# Fitting a nanobody to a bacterial LpdD-like protein

The starting design is a nanobody that rests its CDR2 and CDR3 loops against a mostly helical face of its target, a bacterial LpdD-like chaperone-like domain-containing protein.

Target: MVEYELTKGKGRVRIHATVNSMGSDLVVRIYNRNAHIGAVAIGDYDCEQERASVSVITRLGHKDDALAGEAAYLLSKSIKRAVCVIAGVHLDNITSEEIDKILANTRSAISEIVDVCNQQKHVN

Starting design: QWQLVESGGGLVQAGGSLRLSCTASGFTRPLEITGWYRQTAGNEREWVAFIYEDGFALYADSVEGRFTISRDNAKNTVYLQMNSLKPEDTAVYYCAATTDPFASFGGFEYWGQGTPVTVSS

Structure prediction before any mutation:
Amino acid sequence: MVEYELTKGKGRVRIHATVNSMGSDLVVRIYNRNAHIGAVAIGDYDCEQERASVSVITRLGHKDDALAGEAAYLLSKSIKRAVCVIAGVHLDNITSEEIDKILANTRSAISEIVDVCNQQKHVN
Amino acid sequence: QWQLVESGGGLVQAGGSLRLSCTASGFTRPLEITGWYRQTAGNEREWVAFIYEDGFALYADSVEGRFTISRDNAKNTVYLQMNSLKPEDTAVYYCAATTDPFASFGGFEYWGQGTPVTVSS
């Protein structure tokens, strides 16, 4: 069940994110319209050490592994839970400027997800 | 007063290796991201590699597989091991850091003075 979704950026560099719960953990998809799964990452948070660790499984698509891994790291560290990130972002003839914008849009989406999670902790 | 001090640059032949160091001191908040940018004459700076507080690292496509970023928390030092160097790696390498884990590329607020690297063919 999708708990919510959001969109960041415009045009070719627009990305979408969906957030689902699996128990106390999150499953997050990060994608654009023309993509398929490129990478999957798990961010695993160790409460005793207060550290996050990330494992990434990559298919084709160089940017999906970096994007999935960074999202898994930032989410798991910030919300202190396990997070699975499924990334699929594809653009034909992508430029380095577009890659940087996609990464920035992804960081913006992650920041909003963290904010929503913090608000949910206070709604009891 | 904060400082980011780079060292380890120099002249090396293509196929060779160098290790850059960036030592941080005088910061009042933890550095969430530390990493390296590089710049050639007449061009904008481009990111090379970043490392987060917990050790997660990112690499630009042009250096992935050849460069490794790491950190030594006891020394407050971040290293860039550069292997299989190519003439196109010739640049001034800048250490940069931020306390904001969500900072945009190019939005890092702390910068070193740069260390030049020349790779000859």

All structures and binding outcomes here are computed predictions, with no laboratory measurement behind them. Numbering is sequential along each chain, rather than by antibody convention.

In CDR2, Tyr52 lies against target Glu70, Tyr73 and Leu74, hydrogen-bonding to the glutamate. Binder Phe56 covers target Val54, Gly69, Glu70 and Tyr73, while binder Leu58 meets target Ala66 and Glu70. Binder Glu53 and Asp54 form salt bridges with target Lys77, the aspartate also pairing with target Arg51. In CDR3, Phe102 contacts target Leu74, Ile110 and Ser111, and Phe105 rests on target Asp100 and Arg107.

## 1. Y52R, L58I, S104N

What happens with Y52R and L58I in CDR2 and S104N in CDR3?

Result: The variant ranks far worse than the start and has no reliable pose. Arginine might pair with target Glu70, but probably cannot replace the tyrosine ring against target Tyr73 and Leu74.

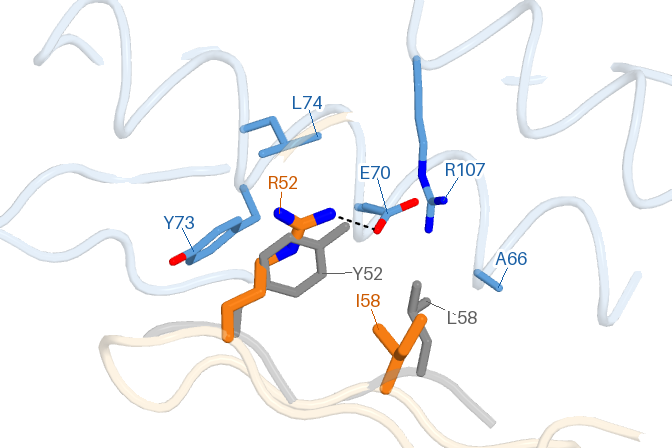
Y52R and L58I near target Ala66, Glu70 and Tyr73, with old side chains gray, new ones orange and target residues blue. Each close-up shows one of several predicted models, with close polar atoms joined by dashes; the text goes by what most predictions agree on, which may be fewer bonds.

## 2. F56M, S104W

How do F56M and S104W fare?

Result: They are strongly disfavored, and the binder's placement becomes uncertain. Methionine lacks the flat ring that covered target Gly69 and Tyr73, while tryptophan adds bulk where serine only grazed target Arg107. Either could be responsible.

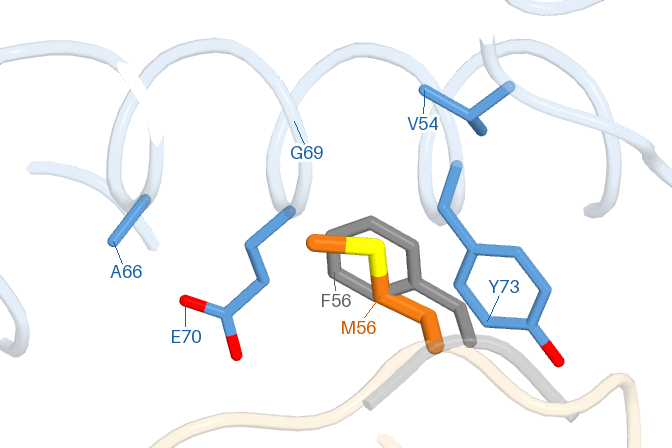
F56M beside target Val54, Gly69, Glu70 and Tyr73.

## 3. Y52K, L58M, P101W

What follows from Y52K and L58M, with P101W in CDR3?

Result: The ranking falls sharply, and no dependable pose emerges. A flexible cation again replaces binder Tyr52, plausibly sacrificing its packing, though the other substitutions may contribute.

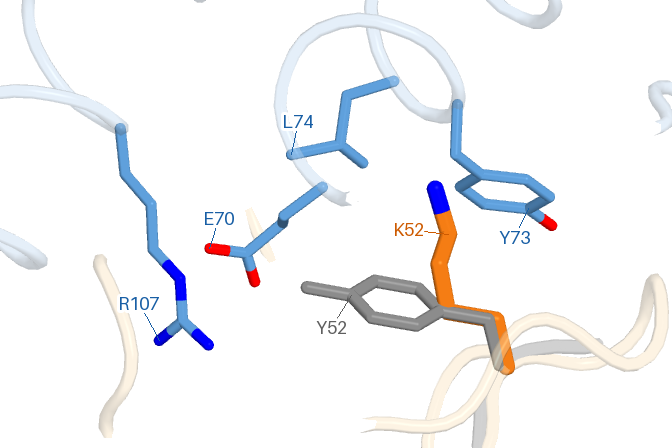
Y52K, overlaid on the earlier pose, near target Glu70, Tyr73 and Leu74.

## 4. F56N, L58V, F102V

Where does a variant with F56N, L58V and F102V rank?

Result: It ranks far worse, without a settled pose. Each substitution shrinks a hydrophobic side chain that lay against the target's helices, probably leaving too little surface to bury.

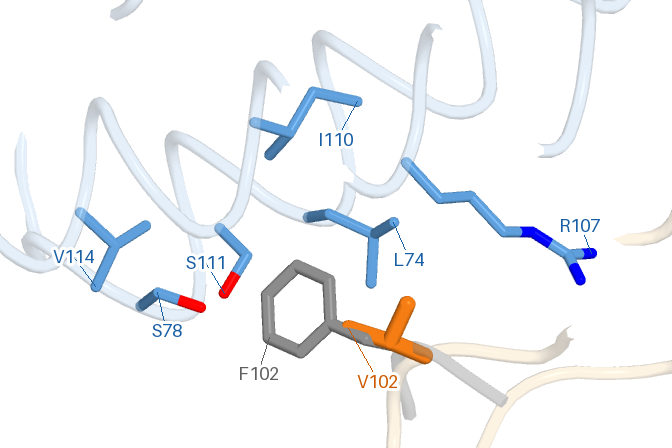
F102V, overlaid on the earlier pose, near target Leu74, Ile110 and Ser111.

## 5. F56D, S104T

What do F56D and S104T do?

Result: The calculation strongly disfavors them and cannot place the binder reliably. Aspartate removes a ring and would put negative charge beside target Glu70, likely a greater disturbance than threonine's added methyl group.

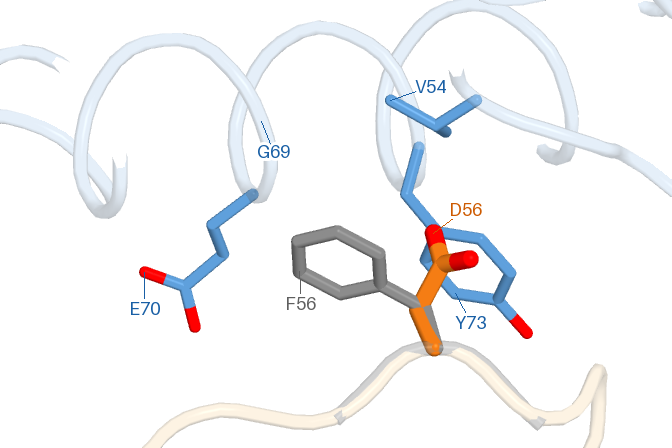
F56D, overlaid on the earlier pose, near target Gly69, Glu70 and Tyr73.

## 6. S104G, F105R

How does the CDR3 pair S104G and F105R compare?

Result: It ranks better and becomes the best design so far. Binder Arg105 forms a salt bridge with target Asp100, which phenylalanine merely lay against. Binder Gly104, like serine, only brushes target Arg107. Charge pairing is a plausible explanation, although glycine's flexibility may also matter.

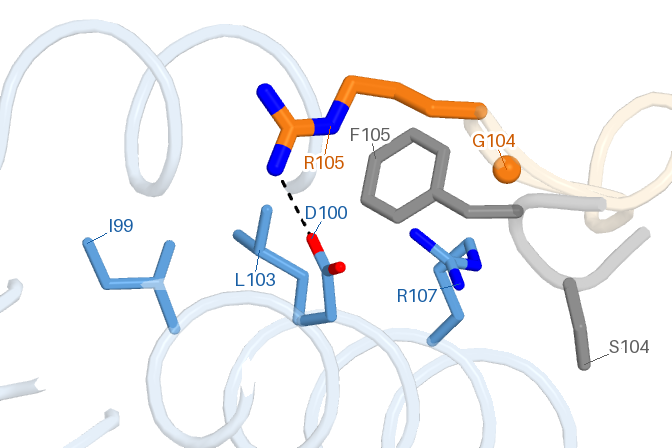
F105R and S104G near target Asp100 and Arg107.

## 7. D54E, F102L, E109D

What comes of adding D54E in CDR2, with F102L and E109D in CDR3?

Result: The variant ranks far worse. Binder Glu54 keeps the salt bridge to target Lys77, which CDR1's Glu32 now joins, but loses aspartate's backbone hydrogen bonds to target Arg51 and Tyr73. Binder Leu102 retains target Leu74 but no longer reaches Ile110 or Ser111. Binder position 109 makes no lasting contact either way. These losses may contribute, but no single cause is isolated.

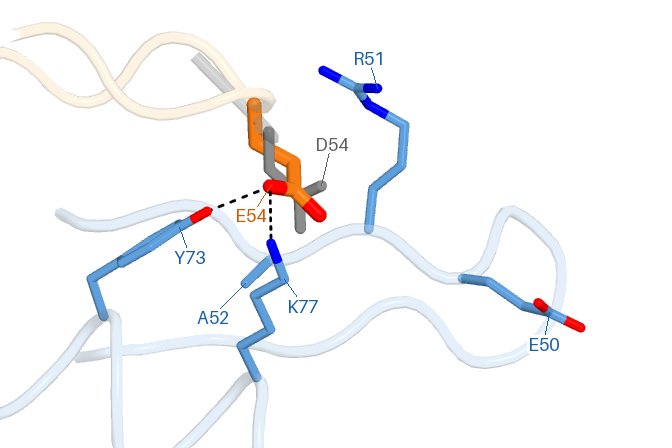
D54E among target Arg51, Ala52, Tyr73 and Lys77.

## 8. D54E, P101L, G104D

What if D54E comes with P101L and G104D instead?

Result: This combination is favored and becomes the best design so far. Where proline scarcely reached target Leu74, binder Leu101 lies against it and target Lys77, plausibly burying more nonpolar surface. Binder Glu54 adds packing against target Ala52, while binder Asp104 only skims target Arg107.

Elsewhere, binder Glu32 pairs with target Lys77, and framework Trp47 touches and hydrogen-bonds to target Asp100. Binder Glu64 is no longer near the like-charged target Asp65, although binder Phe56 loses target Val54 and binder Asp61 loses its salt bridge to target Lys63. No substitution can take sole credit.

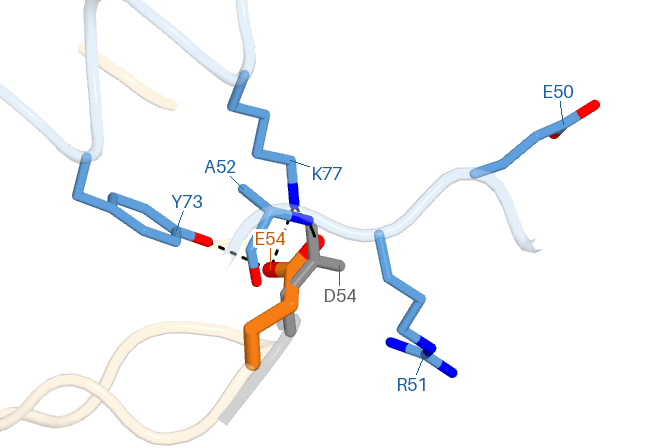
D54E beside target Arg51, Ala52, Tyr73 and Lys77.

## 9. F102L, F108L

What is the effect of F102L and F108L in CDR3?

Result: The ranking is about the same, and neither is kept. Binder Leu102 holds target Leu74 and trades Ile110 and Ser111 for Val114, while binder position 108 stays off the interface. New hydrogen bonds from binder Tyr52 and the Ala103 backbone to target Arg107 may offset the lost contacts of binder Trp47.

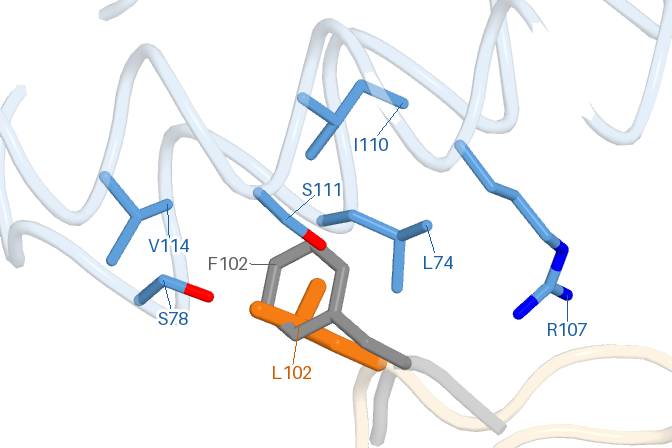
F102L near target Leu74, Ile110, Ser111 and Val114.

## 10. T34M, F102L, F108L

What if T34M in CDR1 joins F102L and F108L?

Result: The variant is roughly level with the best design so far, which stays. Neither threonine nor methionine at binder position 34 steadily touches the target. Binder Leu102 meets only target Leu74, as in variant 7, suggesting that this reduced packing does not alone explain that variant's fall.

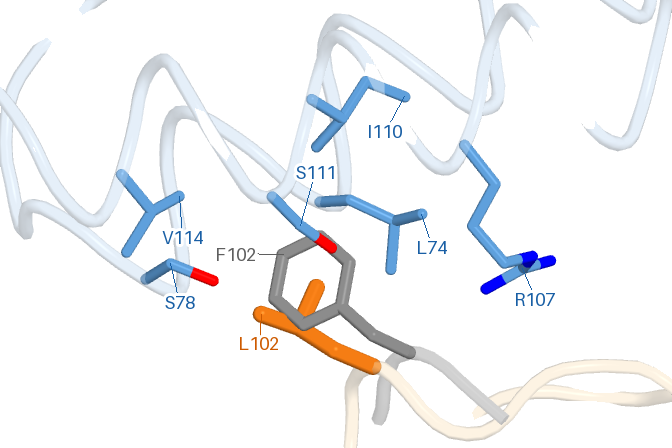
F102L with target Leu74, Arg107 and Ile110.

## 11. E53I, F56Y, Y59V

How are the CDR2 substitutions E53I, F56Y and Y59V judged?

Result: They rank worse. Binder Ile53 cannot make glutamate's salt bridges to target Arg51 and Lys77, and neighboring Glu54 loses target Ala52. That apparently outweighs binder Tyr56 preserving the ring contacts and hydrogen-bonding to the target's Glu70 backbone. Binder position 59 remains without lasting contact.

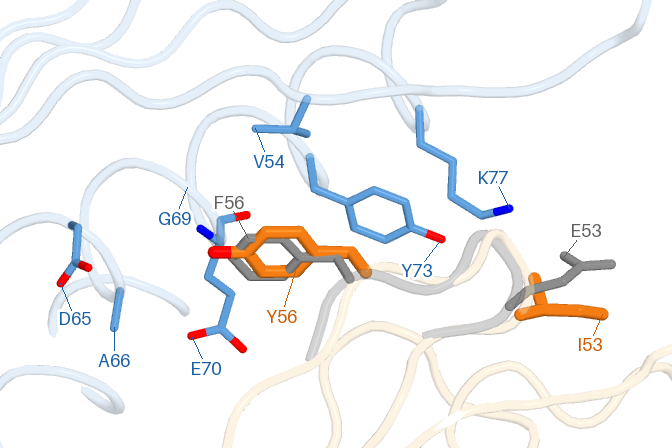
F56Y and E53I near target Glu70, Tyr73 and Lys77.

## 12. Y52N, F56N

What happens with asparagines in CDR2, through Y52N and F56N?

Result: The variant is heavily disfavored and has no trustworthy pose. Small polar amides probably cannot cover the helix around target Glu70 and Tyr73 as the rings did.

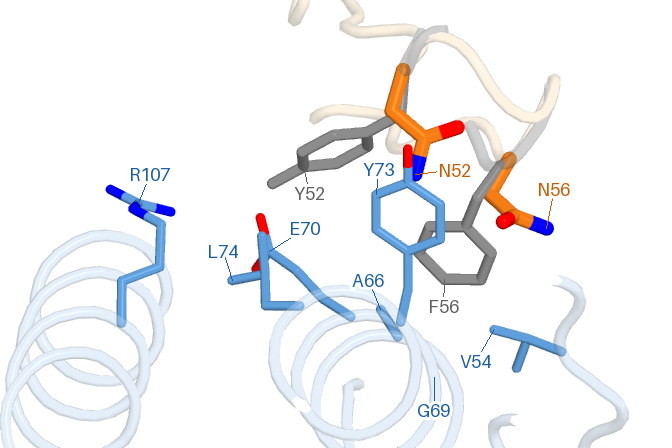
Y52N and F56N, overlaid on the earlier pose, near target Gly69, Glu70, Tyr73 and Leu74.

## 13. Y59Q, L101E

Where do Y59Q and L101E leave the design?

Result: It ranks far worse, even though binder Glu101 gains a salt bridge to target Lys77. Its carboxylate may be poorly suited beside nonpolar target Leu74 and the binder acids already surrounding that lysine. Binder Trp47 also loses target Asp100. Binder Gln59 makes no steady contact but could act indirectly.

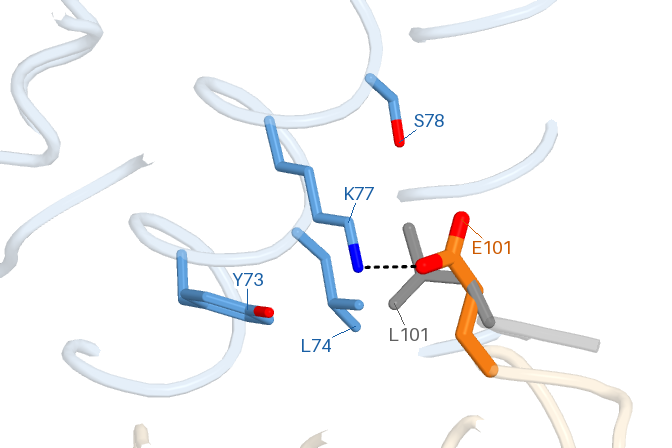
L101E near target Leu74 and Lys77.

## 14. Y52V, F56Y

How does Y52V fare alongside F56Y?

Result: The calculation strongly disfavors the pair. Binder Val52 reaches only target Tyr73, giving up Leu74 and the Glu70 hydrogen bond. Binder Tyr56 keeps most of the ring's packing, so valine's short reach is the likelier cause.

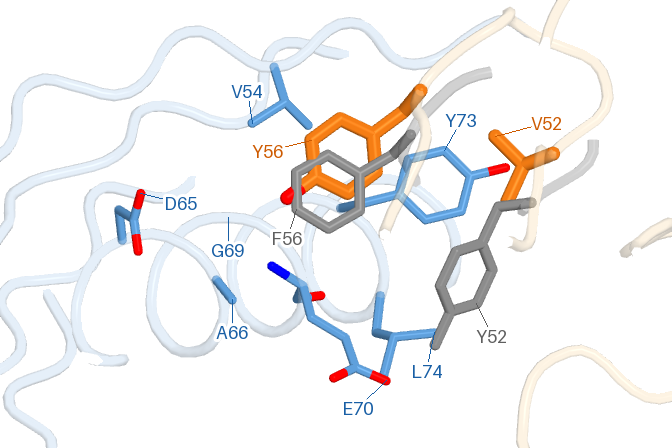
F56Y and Y52V near target Gly69, Glu70, Tyr73 and Leu74.

## 15. E32D, Y52L, D104R

What do E32D, Y52L and D104R, one in each CDR, produce?

Result: The ranking is far worse and the pose unresolved. Leucine lacks tyrosine's ring and hydroxyl, aspartate may fall short of target Lys77, and arginine could repel target Arg107.

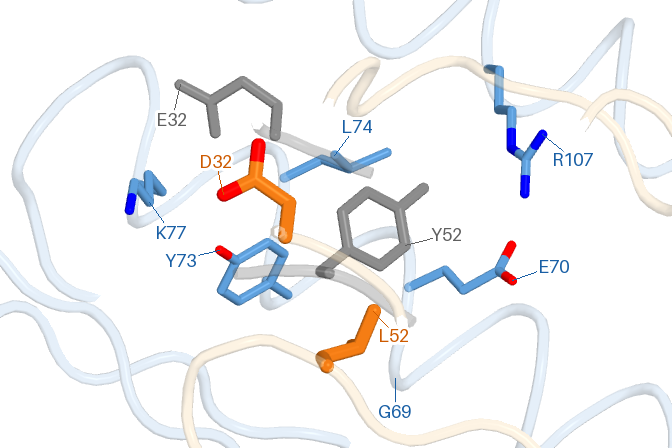
Y52L and E32D near target Glu70, Tyr73 and Lys77.

## 16. E32F, Y52R, E53R

How does the combination E32F, Y52R and E53R rank?

Result: It falls far below the best design so far, with no reliable placement. Besides losing binder Tyr52, it removes acids that paired with target Lys77 and adds positive charge, probably opposing that basic patch.

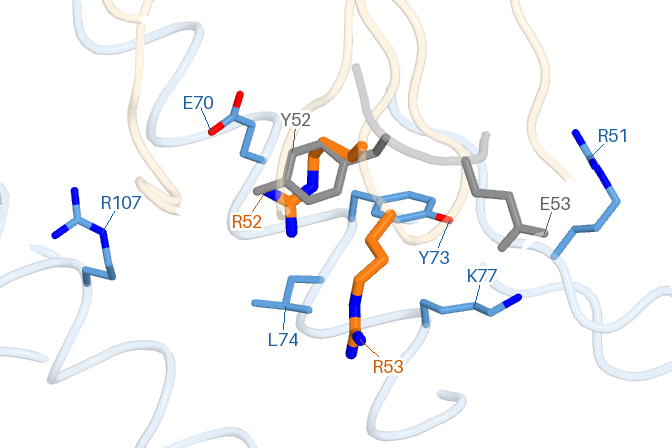
Y52R and E53R near target Arg51, Glu70 and Lys77.

## 17. E54D, F102L, R105Y

What follows from E54D, F102L and R105Y?

Result: The variant ranks worse. Binder Asp54 restores its backbone hydrogen bonds. Binder Tyr105 hydrogen-bonds to target Glu70 and lies against Leu103 and Arg107, replacing an arginine that now sits near like charge. However, binder Leu102 loses target Ile110, binder Glu32 loses its salt bridge, and binder Trp47 loses its packing, which together may outweigh the gains.

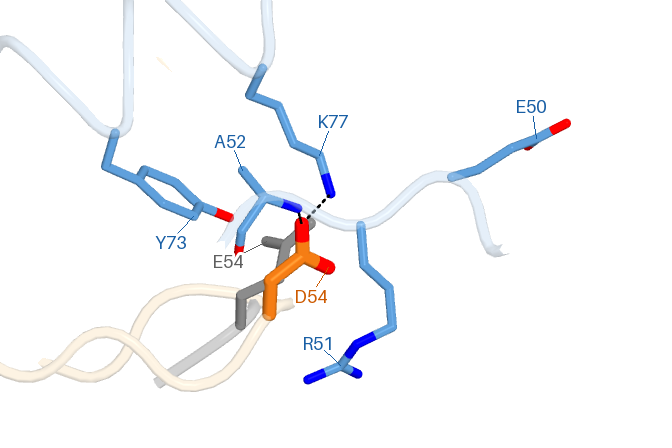
E54D among target Arg51, Ala52, Tyr73 and Lys77.

## What this target wants

The best design overall is variant 8. It carries D54E, P101L, S104D and F105R relative to the start, ranks far better than it, and has a confidently predicted interface.

Final design: QWQLVESGGGLVQAGGSLRLSCTASGFTRPLEITGWYRQTAGNEREWVAFIYEEGFALYADSVEGRFTISRDNAKNTVYLQMNSLKPEDTAVYYCAATTDLFADRGGFEYWGQGTPVTVSS

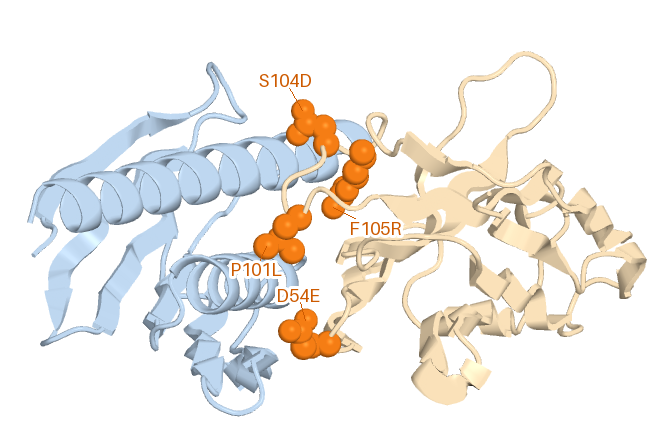
The final complex, with the target pale blue, the binder pale orange and side chains that differ from the start as orange spheres.

The predictions favor aromatic rings at binder Tyr52 and Phe56, spanning the target helix from Gly69 to Leu74, with binder Leu58 alongside. Every variant replacing either ring with a nonaromatic side chain ranks far worse, although none changes just one position.

They also favor acids at binder positions 32, 53 and 54, around target Lys77 and Arg51, and hydrophobic side chains at binder positions 101 and 102, against target Leu74. Leucine at 102 can be tolerated but shows no advantage. Binder Arg105 belongs to a favored pair, yet its salt bridge does not persist: in the final model it lies against target Arg107, while binder Trp47 engages target Asp100.

The predictions argue against shrinking the CDR2 rings, removing or reversing the acids facing target Lys77, and trading the hydrophobic packing of binder Leu101 for another charge.